# Side-chain requirements for a minibinder against a *Spongiibacter* gamma-glutamylcyclotransferase

The site on this *Spongiibacter* gamma-glutamylcyclotransferase posed a problem of mixed chemistry. Acidic, basic and nonpolar side chains lay across its helices and loops, so a binder had to cover hydrophobic surface while finding partners for the charges it enclosed. All structures and binding effects described here were predicted by computation; none was measured.

Target sequence: MSTDQALLPVAVYGTLRQGQSNHHMLHGKTPLEQGWLEGFQLFDFGSHPAAVRGKSRLYVEIYSVSADELRRLDALEDYNPNRPARSLYLRETISSPSGAPCWIYLYNRPLHHRPIIASGRWQGPTTLR

Starting binder, 83 residues: MLIRNEKDLKLLREIIVETIKEQVKLVAKVNGDPSFTLTEEEFNRILEKVFQIIKKIGEIDRDVVRRNVFSAGYKNKEEKAAQ

The predicted pose of the binder on its target:
């Protein structure tokens, strides 16, 4: 089996971003790319944000990930590929700001009364403000 | 569910305890190690950390609790491996 088979990179927009609480799960990597995506809406859950498809923009950082890292990110986001309808977040393919295919985690539960992050760029936990 | 009083804080502690136990079971199952557990010190450290986070948010949401329990447990595991 060839060892040159690559995983898609992951677009992150919340606690995995540089300077945020879960960034350590990316093992000190720097982003391959960062920028704005259209077609999303960002919501505030206090300790972290959640994105859905929508009519606004979303700021992302793009990281290469190993298979082990992707498995750990799936666990953080409660994504189960065998039971996608039961997952808290779904891992979906999108185009990066430069047009490259990448993964993103999108929230898969009702939003209820969660505040909108109108800027589309999460600034860290609201408990720190 | 908004946190309004000491009864709600007591409920929050119970939810965090239940969530930690569920996470321990999941890790044990995924790794094929039914003996996996946390020491009392590790358990209490995760519980207190998550309790303070959710208390500052001011709202009990099980999905938010679960994510914060996972994050705290993952950091605990990394710290243990570095020793």

Each mutant was made from, and compared with, the best design so far, termed the template.

## 1. V64I

Binder Val64, in helix 3, rested against target His48. Upon V64I, the complex was predicted to form far less readily. No reliable binding arrangement emerged, suggesting that the space beside His48 could not accommodate an extra methylene group.

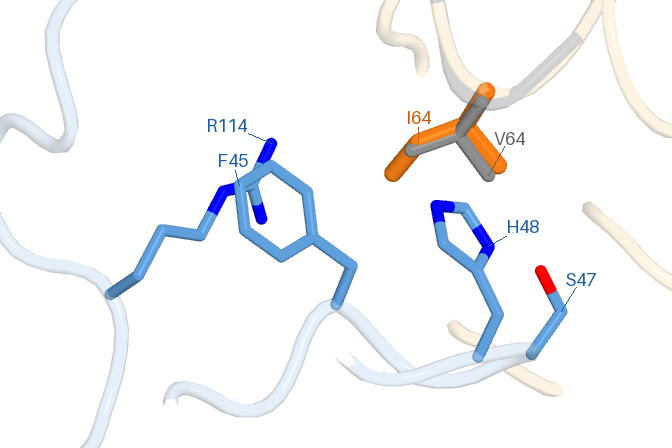
V64I near target Ser47 and His48, with the old side chain gray, the new one orange and target residues blue. The close-ups each come from a single predicted structure, whose polar contacts are dashed; the discussion ignores those that don't recur across predictions.

## 2. R67D

Arg67, in helix 3, formed a salt bridge with target Glu77, hydrogen-bonded to Thr15 and lay against His48 and Leu76. R67D, when placed in the template, shifted predicted binding very unfavorably. The binder could not be positioned with confidence. Aspartate probably lacked the necessary reach and brought a like charge toward Glu77.

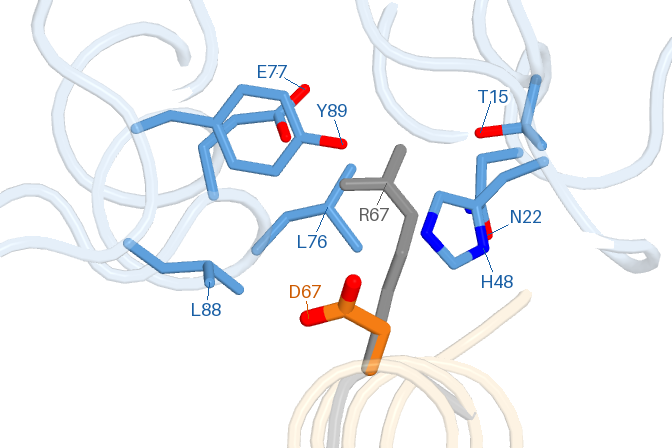
R67D, laid onto the template's pose, with target Thr15, His48, Leu76 and Glu77.

## 3. I57V+K75M

Ile57, in helix 2, contacted target Gly46 and Thr127, while Lys75, in helix 3, touched target His24. Bearing I57V+K75M, the binder was predicted to bind much less strongly. Val57 only grazed target Thr127 and Leu128, Met75 found no steady partner, and binder Glu78 lost its hydrogen bond to His24. Both regions apparently loosened, but the contributions of the changes could not be separated.

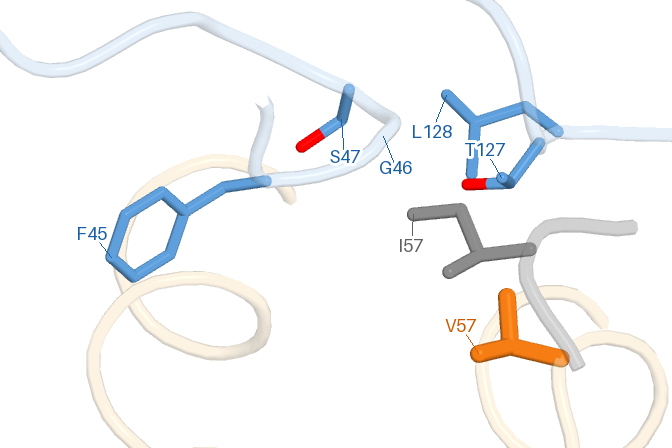
I57V with target Gly46, Thr127 and Leu128.

## 4. K49E+I57V

Here I57V, at the contact with target Gly46 and Thr127, accompanied a charge reversal at Lys49, a helix 2 residue with no steady target contact. The K49E+I57V mutant looked like an improvement in the predictions and became the template.

Val57 nestled against target Gly46, Ser47 and Leu128, forming a main-chain hydrogen bond with the last, while Glu49 remained out of contact. The smaller side chain may have let the backbones approach. Because valine had fared poorly alongside K75M, its value evidently depended on context, and neither change could be credited alone.

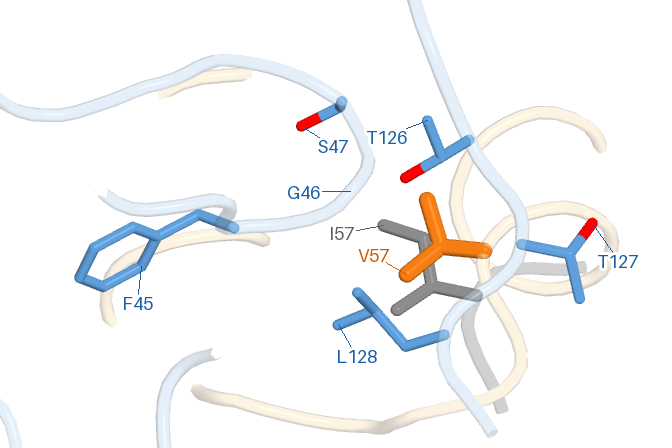
I57V with target Gly46, Ser47, Thr127 and Leu128.

## 5. K56N+D61Y

Lys56, in helix 2, made a backbone hydrogen bond to target Thr127, and loop residue Asp61 formed a salt bridge with target Arg114. Upon K56N+D61Y, the modelled complex formed far less readily. Its geometry was uncertain. Tyrosine's bulk may have crowded the loop, although the asparagine could also have been responsible.

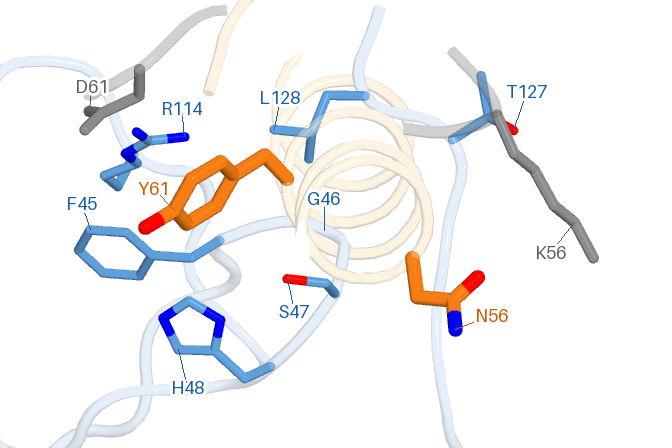
K56N+D61Y, laid onto the template's pose, with target Arg114, Thr127 and Leu128.

## 6. G73I

Gly73 lay within helix 3 and had no steady contact with the target. G73I, when placed in the template, shifted predicted binding favorably and was carried forward.

Ile73 made no steady target contact either, but helix 1 joined the interface: binder Leu26 met target Ala75, and binder Val30 and Asn31 hydrogen-bonded to target Arg71 and Arg72, respectively. Binder Val57 meanwhile lost its main-chain bond to Leu128. Glycine is a poor helix former, and isoleucine may have steadied helix 3 or adjusted its fit against helix 1.

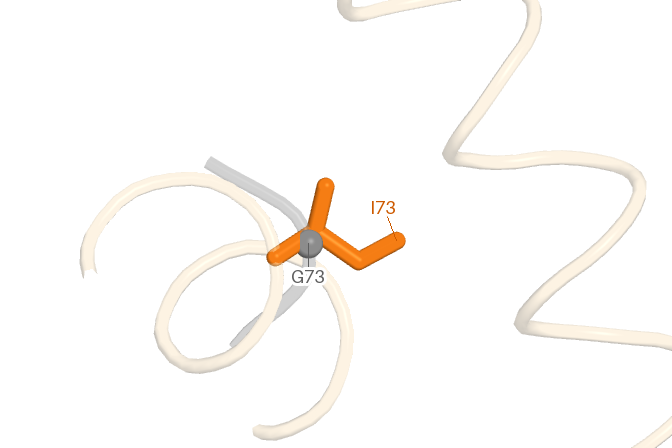
G73I, with no target residue close enough to be drawn.

## 7. R67K+E78K

Arg67 linked target Thr15 and Glu77, while Glu78, further along helix 3, hydrogen-bonded to target His24 and His27. Bearing R67K+E78K, the binder was expected to bind less strongly. Lys67 kept the salt bridge and nonpolar contacts but lost Thr15, and Lys78 merely brushed the histidines. Arginine's branched guanidinium group probably served both partners better than an amine could, though the change at 78 may have contributed.

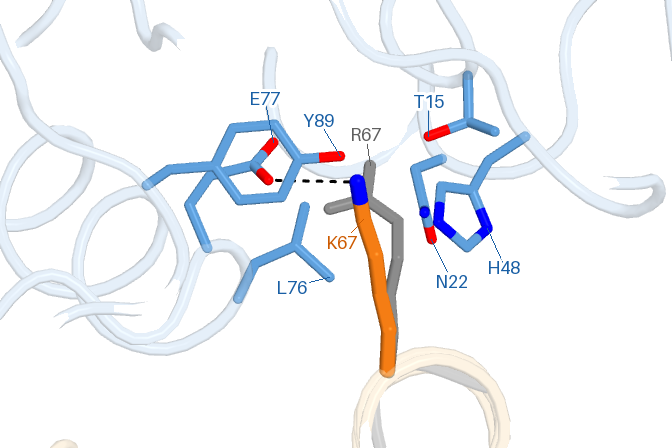
R67K with target Thr15, His48, Leu76 and Glu77.

## 8. L26K

Leu26, in helix 1, leaned on target Ala75. The L26K mutant looked about even with the template in the predictions and was not retained. Lys26 kept that contact, bonded to the Ala75 backbone and formed a salt bridge with target Asp78. However, binder Arg66 lost its contacts with Ala75, Leu76 and Asp78, suggesting that one cation had simply displaced another.

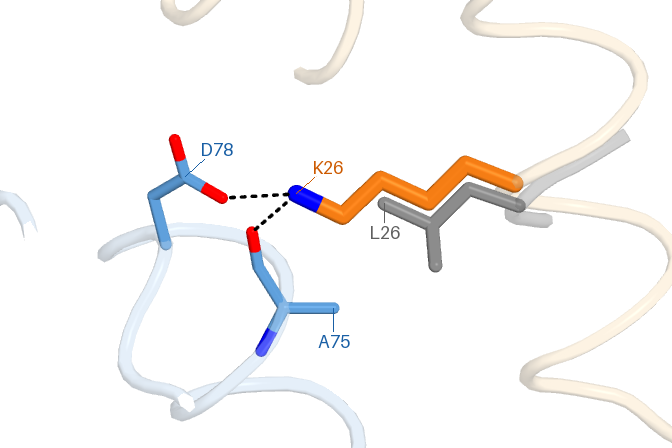
L26K with target Ala75 and Asp78.

## 9. E59Q+D61L

Loop residues Glu59 and Asp61 both formed salt bridges with target Arg114, and Glu59 also hydrogen-bonded to target His113. Upon E59Q+D61L, the complex was predicted to form far less readily. No dependable placement was found, plausibly because neutralizing both acids left Arg114 without a countercharge.

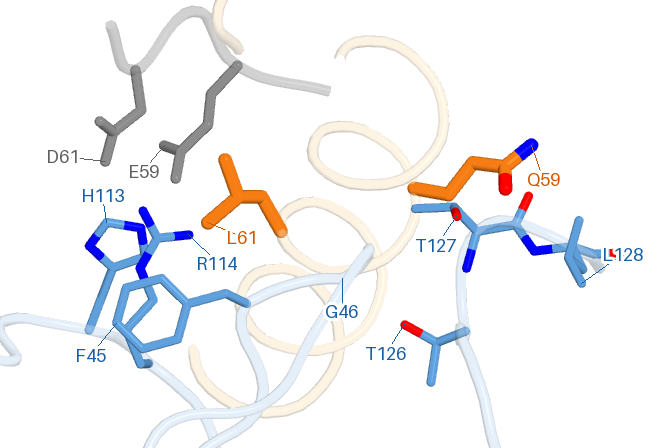
E59Q+D61L, laid onto the template's pose, with target His113 and Arg114.

## 10. L26W+R67W

Leu26 touched target Ala75, and Arg67 engaged target Thr15, His48, Leu76 and Glu77. L26W+R67W, when placed in the template, shifted computed binding sharply for the worse. Trp26 only skimmed target Asp78 and Asn80. Trp67 lay against Thr15, His48 and Leu88 without the former hydrogen bond or salt bridge. Aromatic surface seemed a poor substitute for those polar links, although Trp26 may have shared the cost.

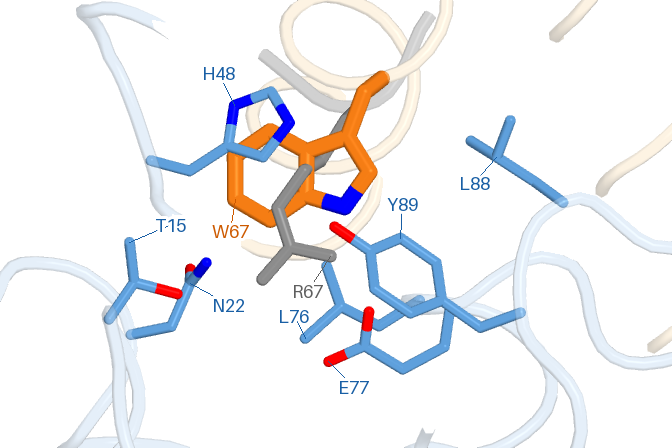
R67W with target Thr15, His48, Glu77 and Leu88.

## 11. Y74K+K75D

In helix 3, Tyr74 lay against target Met25 and Arg72 and hydrogen-bonded to the latter, while Lys75 lightly touched target His24. Bearing Y74K+K75D, the binder was predicted to bind much less strongly. The model gave no trustworthy complex. Exchanging the ring for a positive charge beside Arg72 was a likely cause, but it was not tested alone.

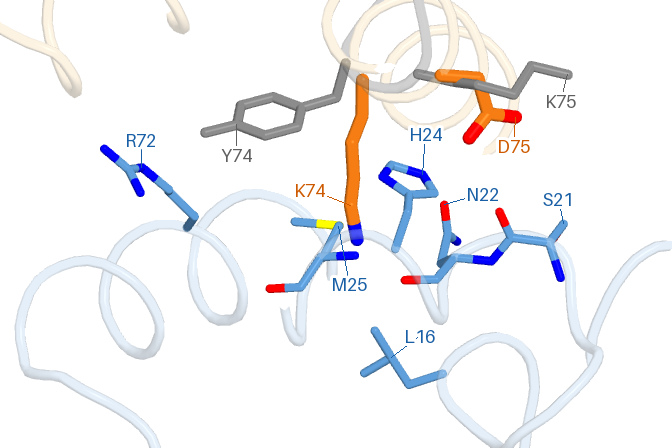
Y74K+K75D, laid onto the template's pose, with target His24, Met25 and Arg72.

## 12. I53L+R66E

Ile53, in helix 2, grazed target Ser47. Arg66, in helix 3, hydrogen-bonded to the backbone of target Ala75 and Leu76 and lay against Asp78. The I53L+R66E mutant looked like a large step backward in the predictions. Leu53 settled against Ser47, but Glu66 had no steady partner, and binder Leu26 left Ala75. Glutamate cannot donate hydrogen bonds to carbonyls and was probably repelled by Asp78, making it the likelier cause.

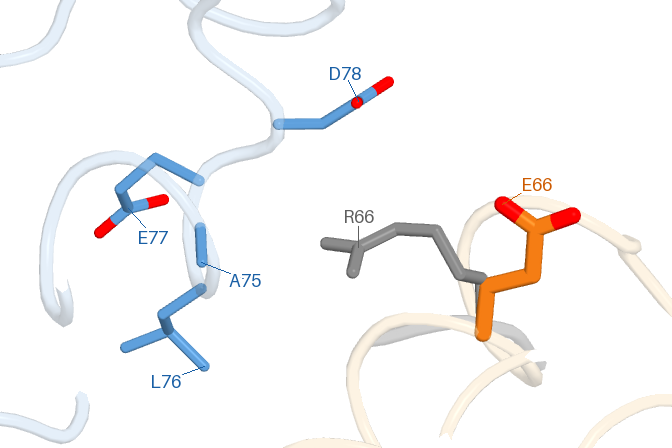
R66E with target Ala75, Leu76, Glu77 and Asp78.

## 13. N31I+E78L

Asn31, in helix 1, hydrogen-bonded to target Arg72, as Glu78 did to target His24 and His27. Upon N31I+E78L, the modelled complex formed about as readily, and the template was kept. Ile31 scarcely reached Arg72, but Leu78 rested on His24, and binder Val30 and Lys75 gained contacts with Arg72 and His24, respectively. The added packing may have offset the lost hydrogen bonds.

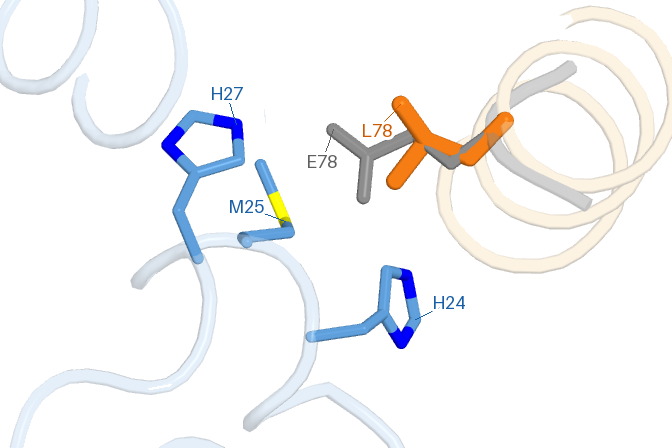
E78L with target His24, Met25 and His27.

## 14. N31F+F70Y

Asn31 was bonded to target Arg72, and Phe70, in helix 3, covered target Ala75 and Leu76. N31F+F70Y, when placed in the template, shifted predicted binding favorably, and both changes were carried forward.

Tyr70 preserved the ring contacts and added a hydrogen bond to the Arg72 backbone. Phe31 and binder Val30 lay against Arg72, with Val30 also making a backbone hydrogen bond to it, while binder Tyr74 lost its own bond. Arginine's flat cationic group and aliphatic stem suit aromatic neighbors, so this enclosure may explain the gain, though neither change was isolated.

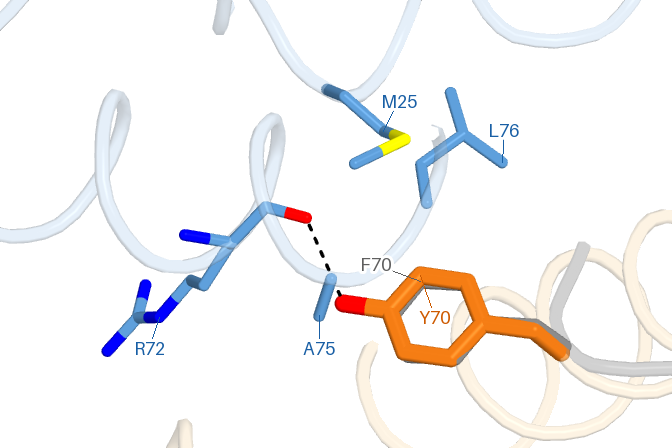
F70Y with target Arg72, Ala75 and Leu76.

## 15. V30A

Val30, in helix 1, held target Arg72 through packing and a backbone hydrogen bond. Bearing V30A, the binder was expected to bind less strongly. Ala30 kept both interactions, but binder Leu26 lost target Ala75. Valine's extra bulk may have helped seat helix 1.

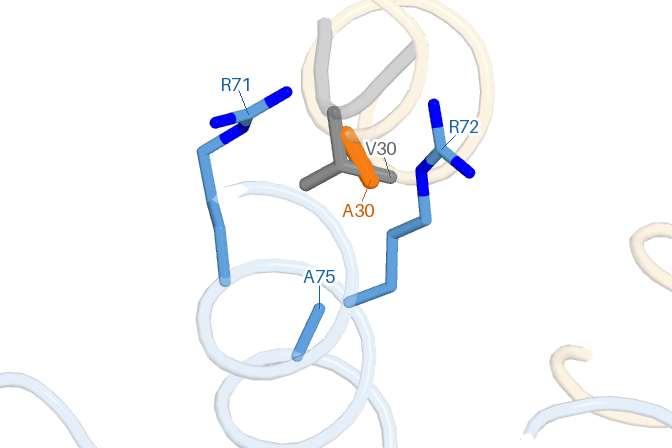
V30A with target Arg71, Arg72 and Ala75.

## 16. F31K+K75Y

Phe31 rested on target Arg72, and Lys75 on target His24. The F31K+K75Y mutant looked like a step backward in the predictions. Tyr75 still met His24, but Lys31 had no steady contact, and the hydrogen bonds from binder Val30 to Arg72 and binder Glu78 to His27 disappeared. Repulsion between Lys31 and Arg72 was plausible, although Tyr75 could not be excluded.

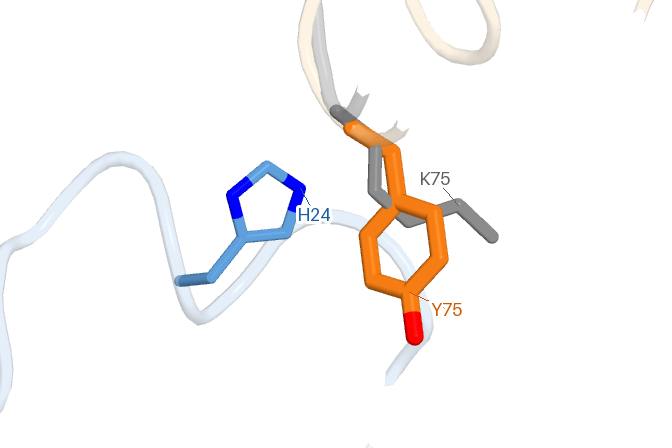
K75Y with target His24.

## 17. D61T

Asp61 shared target Arg114 with binder Glu59. Upon D61T, the complex was predicted to form about as readily, and the change was not retained. Thr61 hydrogen-bonded to Arg114, and binder Val57 regained its main-chain bond to target Leu128. A small polar residue apparently sufficed while Glu59 supplied the charge, which suggested that the earlier Tyr61 and Leu61 mutants had suffered from more than the loss of this one salt bridge.

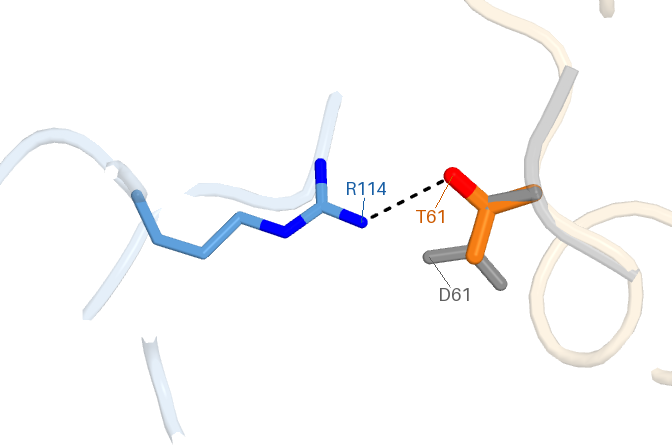
D61T with target Arg114.

## What the predictions favored

The best design carried N31F+K49E+I57V+F70Y+G73I. It was predicted to bind far better than the starting binder, with a confidently modelled interface.

Final sequence: MLIRNEKDLKLLREIIVETIKEQVKLVAKVFGDPSFTLTEEEFNRILEEVFQIIKKVGEIDRDVVRRNVYSAIYKNKEEKAAQ

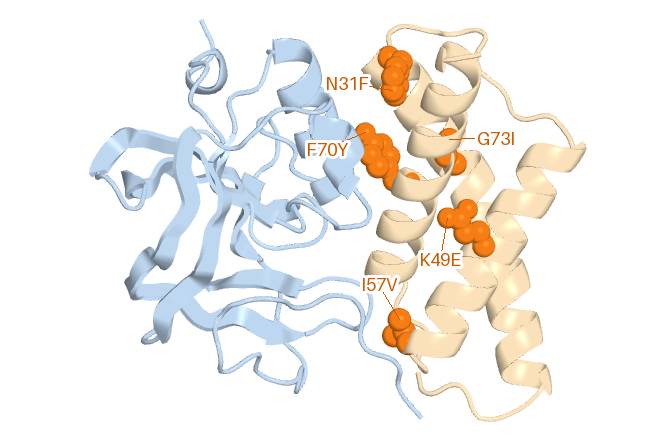
The final complex, with the target pale blue, the binder pale orange and side chains that differ from the start as orange spheres.

Binder helix 3 carried most of the interface. The predictions favored arginine at 67 to join target Thr15 and Glu77, arginine at 66 for the carbonyls near target Asp78, and the compact Val64 against target His48. Around target Arg72 they favored aromatic residues at binder positions 31, 70 and 74, with valine at 30. Isoleucine at 73 helped indirectly, and Val57 suited the target's Gly46 loop in some contexts. Target Arg114 appeared to need at least one acidic partner, while binder positions 26, 61 and 78 tolerated some variation.

The predictions disfavored extra bulk at 64 and trimming at 30. With less certainty where changes were paired, they also argued against acids at 66 or 67, any tested replacement of Arg67, lysine facing target Arg72, and a neutral loop opposite target Arg114.